# Substitutions in a minibinder against a Pseudomonas DUF5082 protein

The target was a DUF5082 domain-containing protein from Pseudomonas. Its modelled binding site was almost entirely helical and brought together residues from near both ends of the chain.

Target sequence: MESYKKYQAAKLEAKRAREWLENKEKVDSQNNKPYTLNSVKVSAQYCGQSYAGATNYHDSPEAFNAAMAEVIRRDFESLAEKALAILSKKESEALIACKDDLAAVQAEIAEAESAA

Starting minibinder, 93 residues: SISFEAAKELLEKSLENLERIYEDLKRPKVSLKRLERFQEQVEEIKELVEDFLESPEIKKKFPKLGKEIEELIEKTKKKIEEKIEEVEKEEKQ

Folding the sequences together gives this model.
């Protein structure tokens, strides 16, 4: 089922993020000290249309990106929890698609029964 | 991550589909095309159910439902194979 593949992908991405945040691989093997949050990278882009109708892209400036990254770093734990919630919601939505596929299987069986 | 209610609902729907396939296999005439389609459907359901039962929390919460589904998968696969052999033998005669 295609929906099952999407569900598996969403489940894996949520798991990877959770494990990364739980610091399971954040211990330096040479000194047994935990890794610390070193950096956050931000980029953003506006998109608009010029007078001539062409698509224009406007990237966020480097100084603004650095300032936004600092804001995120200061509140990282809270924002990371919100990001995990987003990934968990995507996983749940993909699961609903799996339930819809199971309902389609049932409908296929019922249709074939009528034709028999 | 996944709620127990969502997992239960998915497992119950999987069981219902398997039960219906198994009952349809009891009919005296089932086409080879339909038998091959049942084979595909049972395999898809098996993959989905095995993924959920890999979770120790889900396995612990629904142990009877999980075992019932696994047993019906094997019974249904065996029955499909038997029916395919019967149809193929009849077509050669």
């Amino acid at each position: 089922m295609e929906s099952y593949k999407k569900y598996q992908a969403a489940k894996l991405e949520a798991k990877r993020a959770r494990e990364w945040l739980e610091n399971k691989e954040k211990v330096d093997s040479q000194n047994n000290k935990p890794y610390t949050l070193n950096s956050v990278k931000v980029s953003a882009q506006y998109c608009g249309q010029s007078y001539a109708g062409a698509t224009n892209y406007h990237d966020s400036p480097e100084a603004f990106n650095a300032a936004m990254a600092e804001v995120i770093r200061r509140d990282f734990e809270s924002l990371a929890e919100k990001a995990l919630a987003i990934l968990s919601k995507k996983e749940s939505e993909a699961l609903i698609a799996c339930k819809d596929d199971l309902a389609a299987v049932q409908a296929e069986i019922a249709e074939a029964e009528s034709a028999a | 991550s996944i709620s127990f209610e969502a997992a239960k609902e998915l497992l119950e729907k999987s069981l219902e589909n398997l039960e219906r396939i198994y009952e349809d296999l009891k009919r005296p005439k089932v086409s080879l095309k339909r038998l091959e389609r049942f084979q595909e459907q049972v395999e898809e359901i098996k993959e989905l159910v095995e993924d959920f039962l890999e979770s120790p929390e889900i396995k612990k919460k629904f142990p009877k439902l999980g075992k019932e589904i696994e047993e019906l998968i094997e019974k249904t696969k065996k029955k499909i194979e038997e029916k395919i052999e019967e149809v193929e033998k009849e077509e050669k005669q």

Nothing here was measured: the structures were predicted, and every binding outcome was inferred from them. Each trial was built on, and compared with, the best design so far.

## Trial 1: A6S

A6S, in the binder's first helix, was predicted to leave binding about the same. Neither the start nor the variant could be placed reliably on the target, so there were no contacts to compare. The starting design was kept.

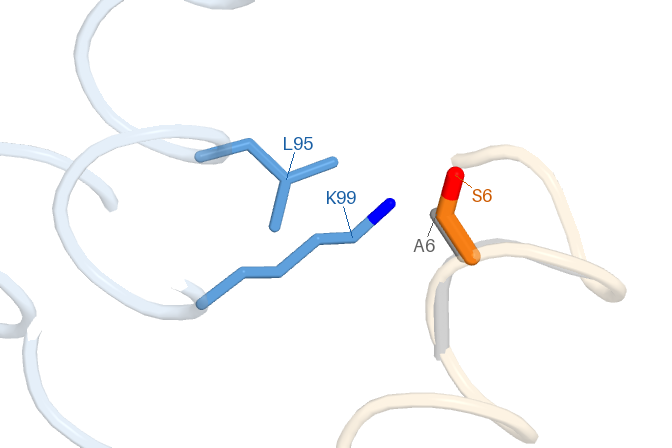
A6S near target L95 and K99, with the old binder laid onto the new pose, the old side chain gray, the new one orange and target residues blue. These views use one predicted model apiece and draw its polar contacts as dashes; the text follows the consensus of the predictions, so the two can differ.

## Trial 2: D24F

Further along the first helix, D24F was predicted to strengthen binding. The binder now adopted a credible pose, with F24 resting against target A112 and E113. An aromatic ring can cover alanine and the carbon stem of glutamate, whereas the original aspartate may have been repelled by target E113. D24F was carried forward.

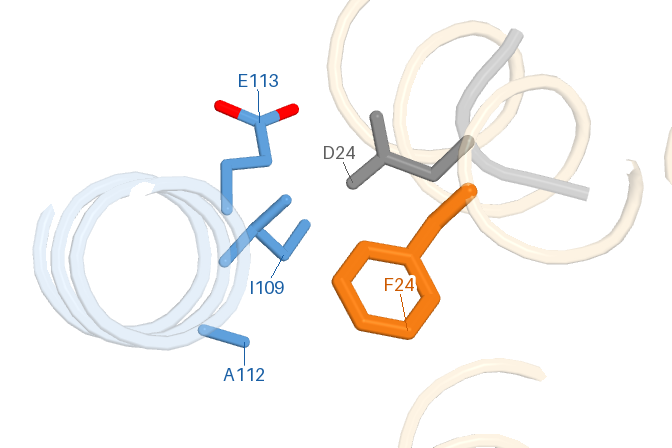
D24F with target I109, A112 and E113.

## Trial 3: R20E

The charge reversal R20E was predicted to weaken binding. In the first helix, R20 had formed a salt bridge with target E113, whereas E20 hydrogen-bonded to target Q106 and lay against I109. Binder N17 also lost contact with target I109, and binder R34 with target A112. Replacing an attractive charge with a repulsive one was the likely cost, and R20 stayed.

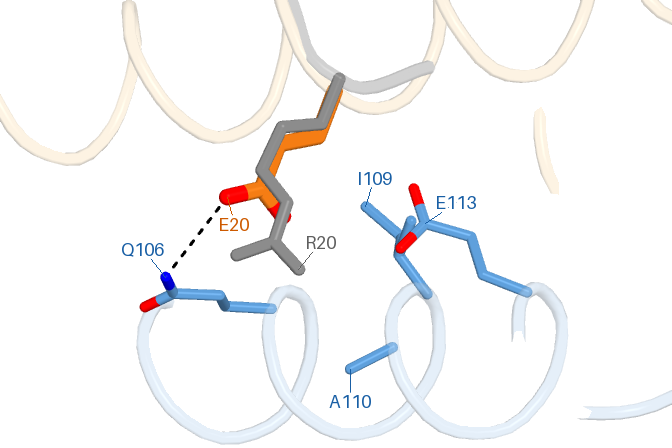
R20E with target Q106, I109, A110 and E113.

## Trial 4: F24L, E47H, L48N and D51R

Together, F24L, E47H, L48N and D51R weakened predicted binding. In the binder's second helix, E47, L48 and D51 had all touched target Y4, with L48 also reaching target L102 and D51 pairing with target K11.

The variant had no dependable pose and was dropped. Losing the ring at 24, making 48 polar or bringing arginine near a lysine could each have hurt, but their effects could not be separated.

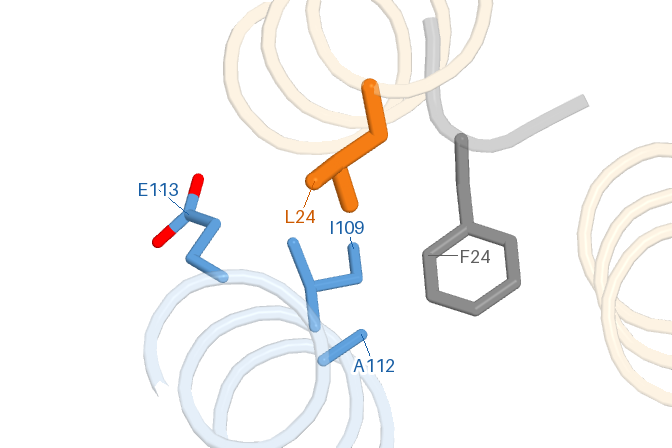
F24L with target I109, A112 and E113.

## Trial 5: R37D

R37D, in the second helix, was predicted to weaken binding. The arginine had lain along target E108 and formed a salt bridge with it. With aspartate, the binder's placement became uncertain, plausibly because two negative charges would have faced each other. R37 was retained.

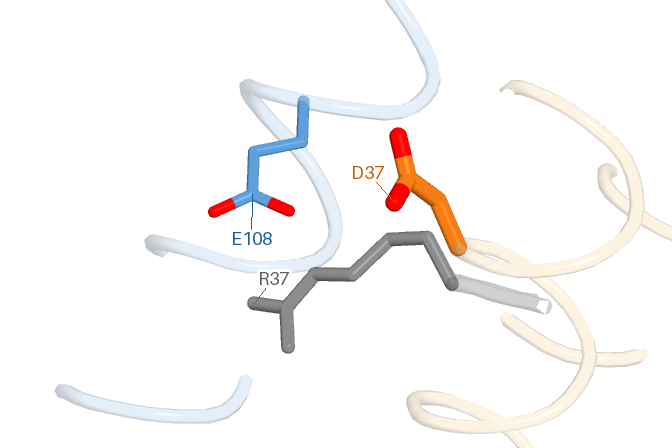
R37D with target E108.

## Trial 6: I21V and D51Y

The pair I21V and D51Y was predicted to strengthen binding. In the first helix, V21 touched target I109 just as isoleucine had. Position 51 gave up its salt bridge with target K11, but the tyrosine spread across target Y4, Y7 and Q8. That broader packing was a plausible cause, although this trial alone could not assign credit. Both substitutions entered the best design so far.

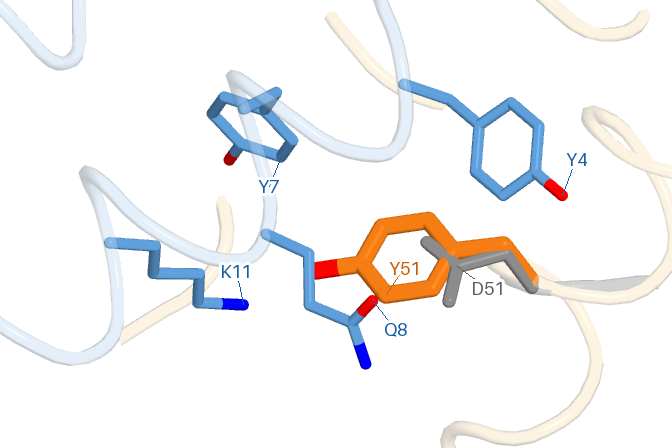
D51Y with target Y4, Y7, Q8 and K11, the old binder laid onto the new pose.

## Trial 7: R27L, R37Y, L48V and F52L

Combining R27L, R37Y, L48V and F52L was predicted to weaken binding greatly. Binder R27, in a loop, had hydrogen-bonded to the backbone of target E113, and R37 had paired with target E108. L48 had nestled among target M1, C98 and L102, while F52 had met target Y7 and L95.

The variant removed two arginines and shrank two hydrophobic side chains at once. It gave no reliable pose to show which loss mattered, and it was set aside.

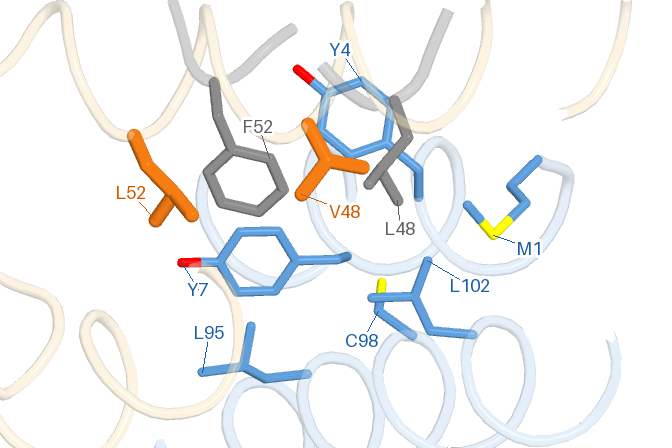
L48V and F52L with target M1, Y4, Y7, L95, C98 and L102.

## Trial 8: L10H, R20K, F38Y and E44D

With L10H, R20K, F38Y and E44D, predicted binding weakened sharply. In the first helix, L10 had sat against target C98, K99 and L102, and R20 had paired with target E113. In the second, F38 had grazed target I109 and E44 had touched target M1.

Histidine may have suited the leucine's largely nonpolar surroundings poorly, but the variant could not be placed with confidence and no substitution was isolated. None was kept.

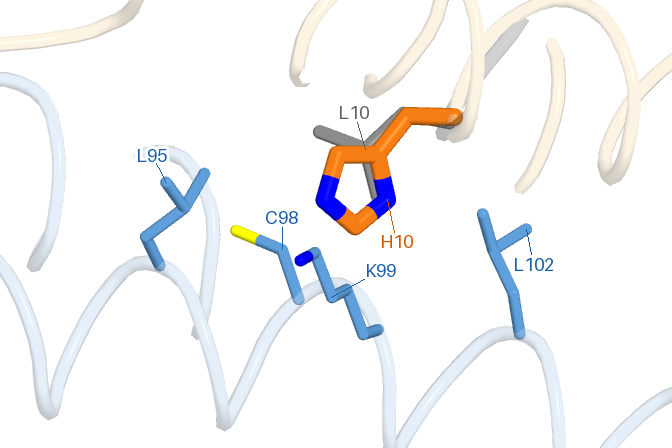
L10H with target L95, C98, K99 and L102, the variant laid onto the earlier design's pose.

## Trial 9: A6F, N17L, E47D and Y51A

A6F, N17L, E47D and Y51A left predicted binding essentially unchanged. F6 made fuller contact with target L95. L17 traded a hydrogen bond to the backbone of target L102 for packing against that residue, and D47 still touched target Y4 but no longer hydrogen-bonded to it. A51 reached only target Q8.

Elsewhere, binder E54 gained a hydrogen bond to target Q8, while binder R34 and R37 lost interactions with target E108. Gains and losses may have cancelled, and the best design so far stood.

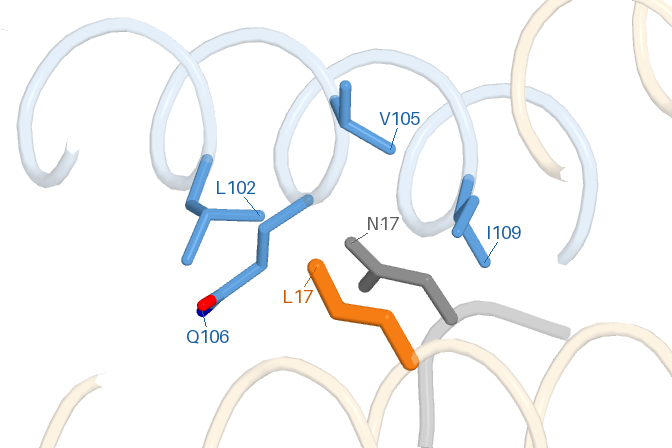
N17L with target L102, V105, Q106 and I109.

## Trial 10: Y51D

On its own, Y51D was predicted to weaken binding. Aspartate recovered the salt bridge with target K11 and still touched Y4, but no longer covered Y7 or Q8. Binder L10 and N17 also lost some packing. In this background, the ring's coverage appeared to be worth more than the charge pair, and Y51 stayed.

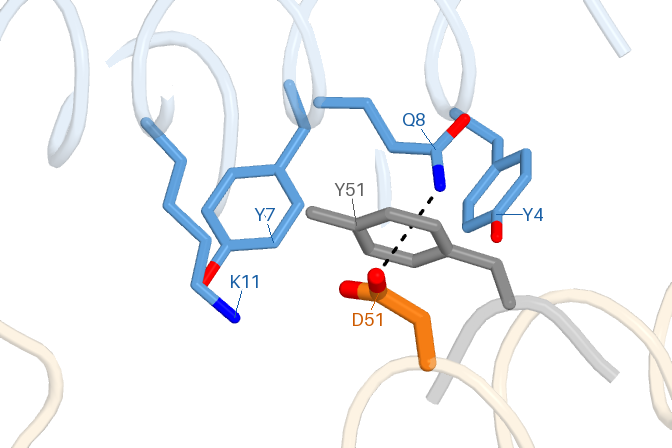
Y51D with target Y4, Y7, Q8 and K11.

## Trial 11: E16H

E16H made no appreciable difference to predicted binding. This first-helix glutamate had only brushed target Q106, and histidine found no consistent partner, as might be expected at the rim of an interface. The substitution was not adopted.

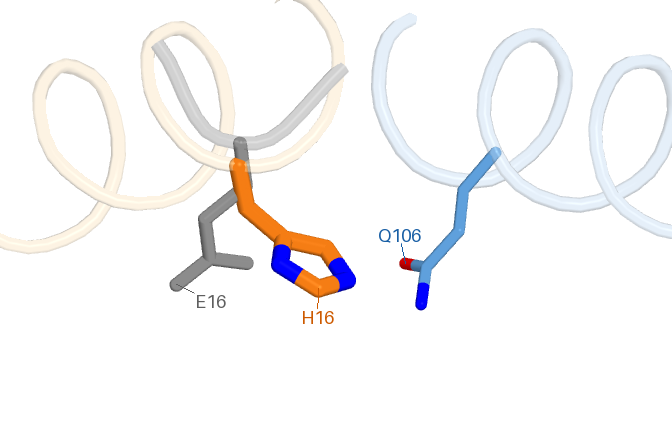
E16H with target Q106.

## Trial 12: R20Y

R20Y was predicted to weaken binding severely. Tyrosine could not replace the salt bridge with target E113, and the variant had no trustworthy pose. As with R20E, the result suggested that this position favored a long, positively charged side chain. Arginine was kept.

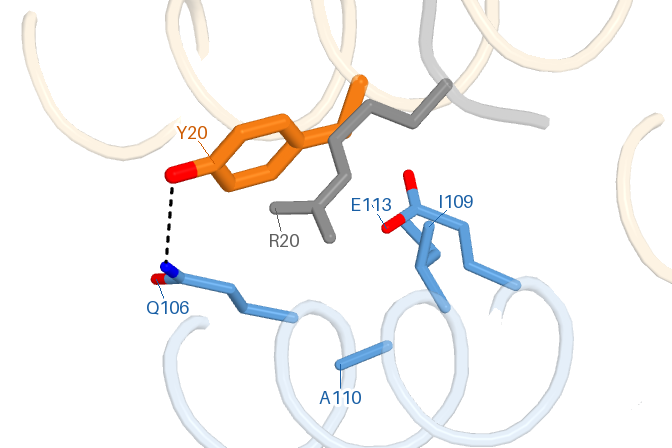
R20Y with target Q106, I109, A110 and E113.

## Trial 13: N17S and E44V

Binding was predicted to weaken with N17S and E44V. N17 had hydrogen-bonded to the backbone of target L102 while lying against V105, Q106 and I109. Serine offered only a hydrogen bond to target Q106. V44 lost the glutamate's contact with target M1 and made no lasting replacement.

Binder R27 and R34 also lost their polar links to the target. The shorter side chains probably fitted less closely, though either could have been responsible, and both were discarded.

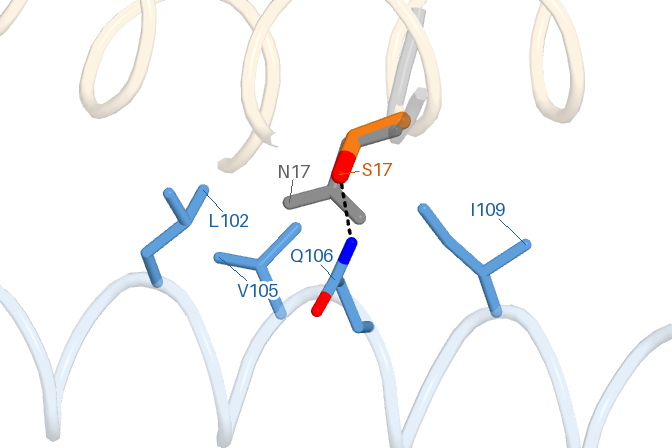
N17S with target L102, V105, Q106 and I109.

## Trial 14: E44F, E47Q, Y51D and F52V

Together, E44F, E47Q, Y51D and F52V were predicted to strengthen binding greatly. Where E44 had touched only target M1, F44 lay among M1, Y4, D101, L102 and V105. Q47 stayed against target Y4 without the former hydrogen bond. D51 hydrogen-bonded to target Y4, touched Y7 and paired with K11, while V52 kept target L95 but lost Y7.

The binder's N-terminus also settled onto target S92 and I96, although binder E9 and L10 lost contacts. The ring at 44, spanning both segments of the site, was an appealing explanation but was never tested alone. Y51D had been unfavorable by itself, so its cost was either outweighed or altered by its new neighbors. All four substitutions were carried forward.

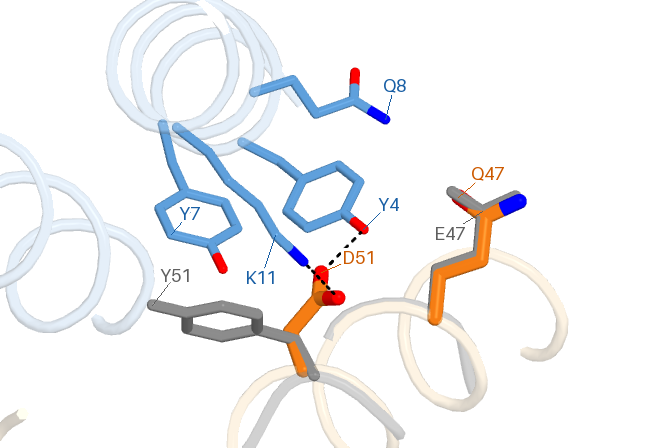
Y51D and E47Q with target Y4, Y7, Q8 and K11, the old binder laid onto the new pose.

## Trial 15: N17A, R20I, Q47K and D51A

N17A, R20I, Q47K and D51A weakened predicted binding. A17 lost the hydrogen bond to the backbone of target L102 and only skimmed Q106 and I109. I20 touched target I109 and E113 but could form no salt bridge. K47 remained against target Y4, and A51 kept target Y7, with a backbone hydrogen bond replacing the salt bridge to K11.

The binder's N-terminus also left target S92 and I96. The losses at 17 and 20 were plausible causes, and the variant was not kept.

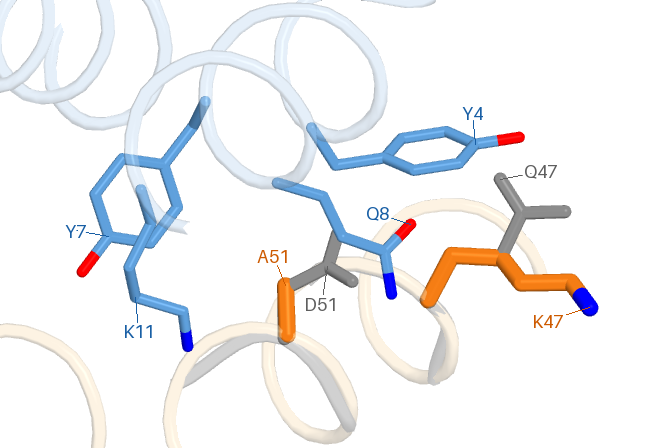
D51A and Q47K with target Y4, Y7, Q8 and K11, the old binder laid onto the new pose.

## Trial 16: D51A

D51A alone was predicted to leave binding much as it was. Alanine still touched target Y7 but gave up the hydrogen bond to Y4 and the salt bridge with K11. Those polar contacts therefore seemed dispensable here, which pointed to the other substitutions as the source of the previous trial's decline. D51 remained.

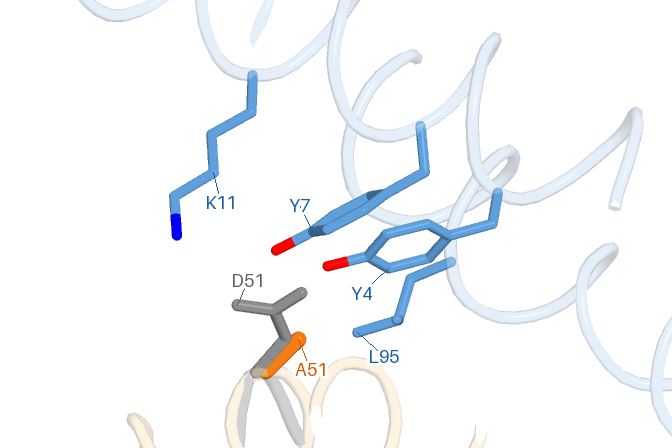
D51A with target Y4, Y7, K11 and L95.

## The resulting design

The overall best came from trial 14 and was predicted to bind far more strongly than the start. It carried I21V, D24F, E44F, E47Q and F52V, with position 51 back at its original aspartate.

Final sequence: SISFEAAKELLEKSLENLERVYEFLKRPKVSLKRLERFQEQVEFIKQLVEDVLESPEIKKKFPKLGKEIEELIEKTKKKIEEKIEEVEKEEKQ

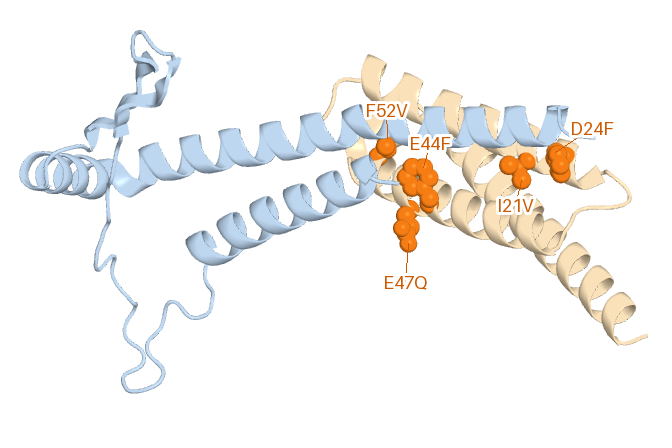
The whole final complex, with the target pale blue, the binder pale orange and side chains that differ from the start as orange spheres.

## What this target wants from a binder

The predictions favored phenylalanine at binder position 24, over target A112 and E113, and arginines at 20 and 37, facing target E113 and E108 respectively. Single substitutions supported each preference.

With less certainty, because the evidence came from combined changes, they favored an aromatic ring at 44 between target Y4 and V105, and leucines at 10 and 48 against the target's nonpolar surface. Binder position 17 seemed to need enough bulk to reach target V105 and I109, as asparagine and leucine did. Position 51 depended on context: tyrosine outperformed aspartate in one background, while alanine matched aspartate in another.

The predictions argued against acidic residues at 20 or 37 and against tyrosine at 20. They also disfavored combinations that put a small residue at 17, a polar one at 10, or a smaller or polar one at 48.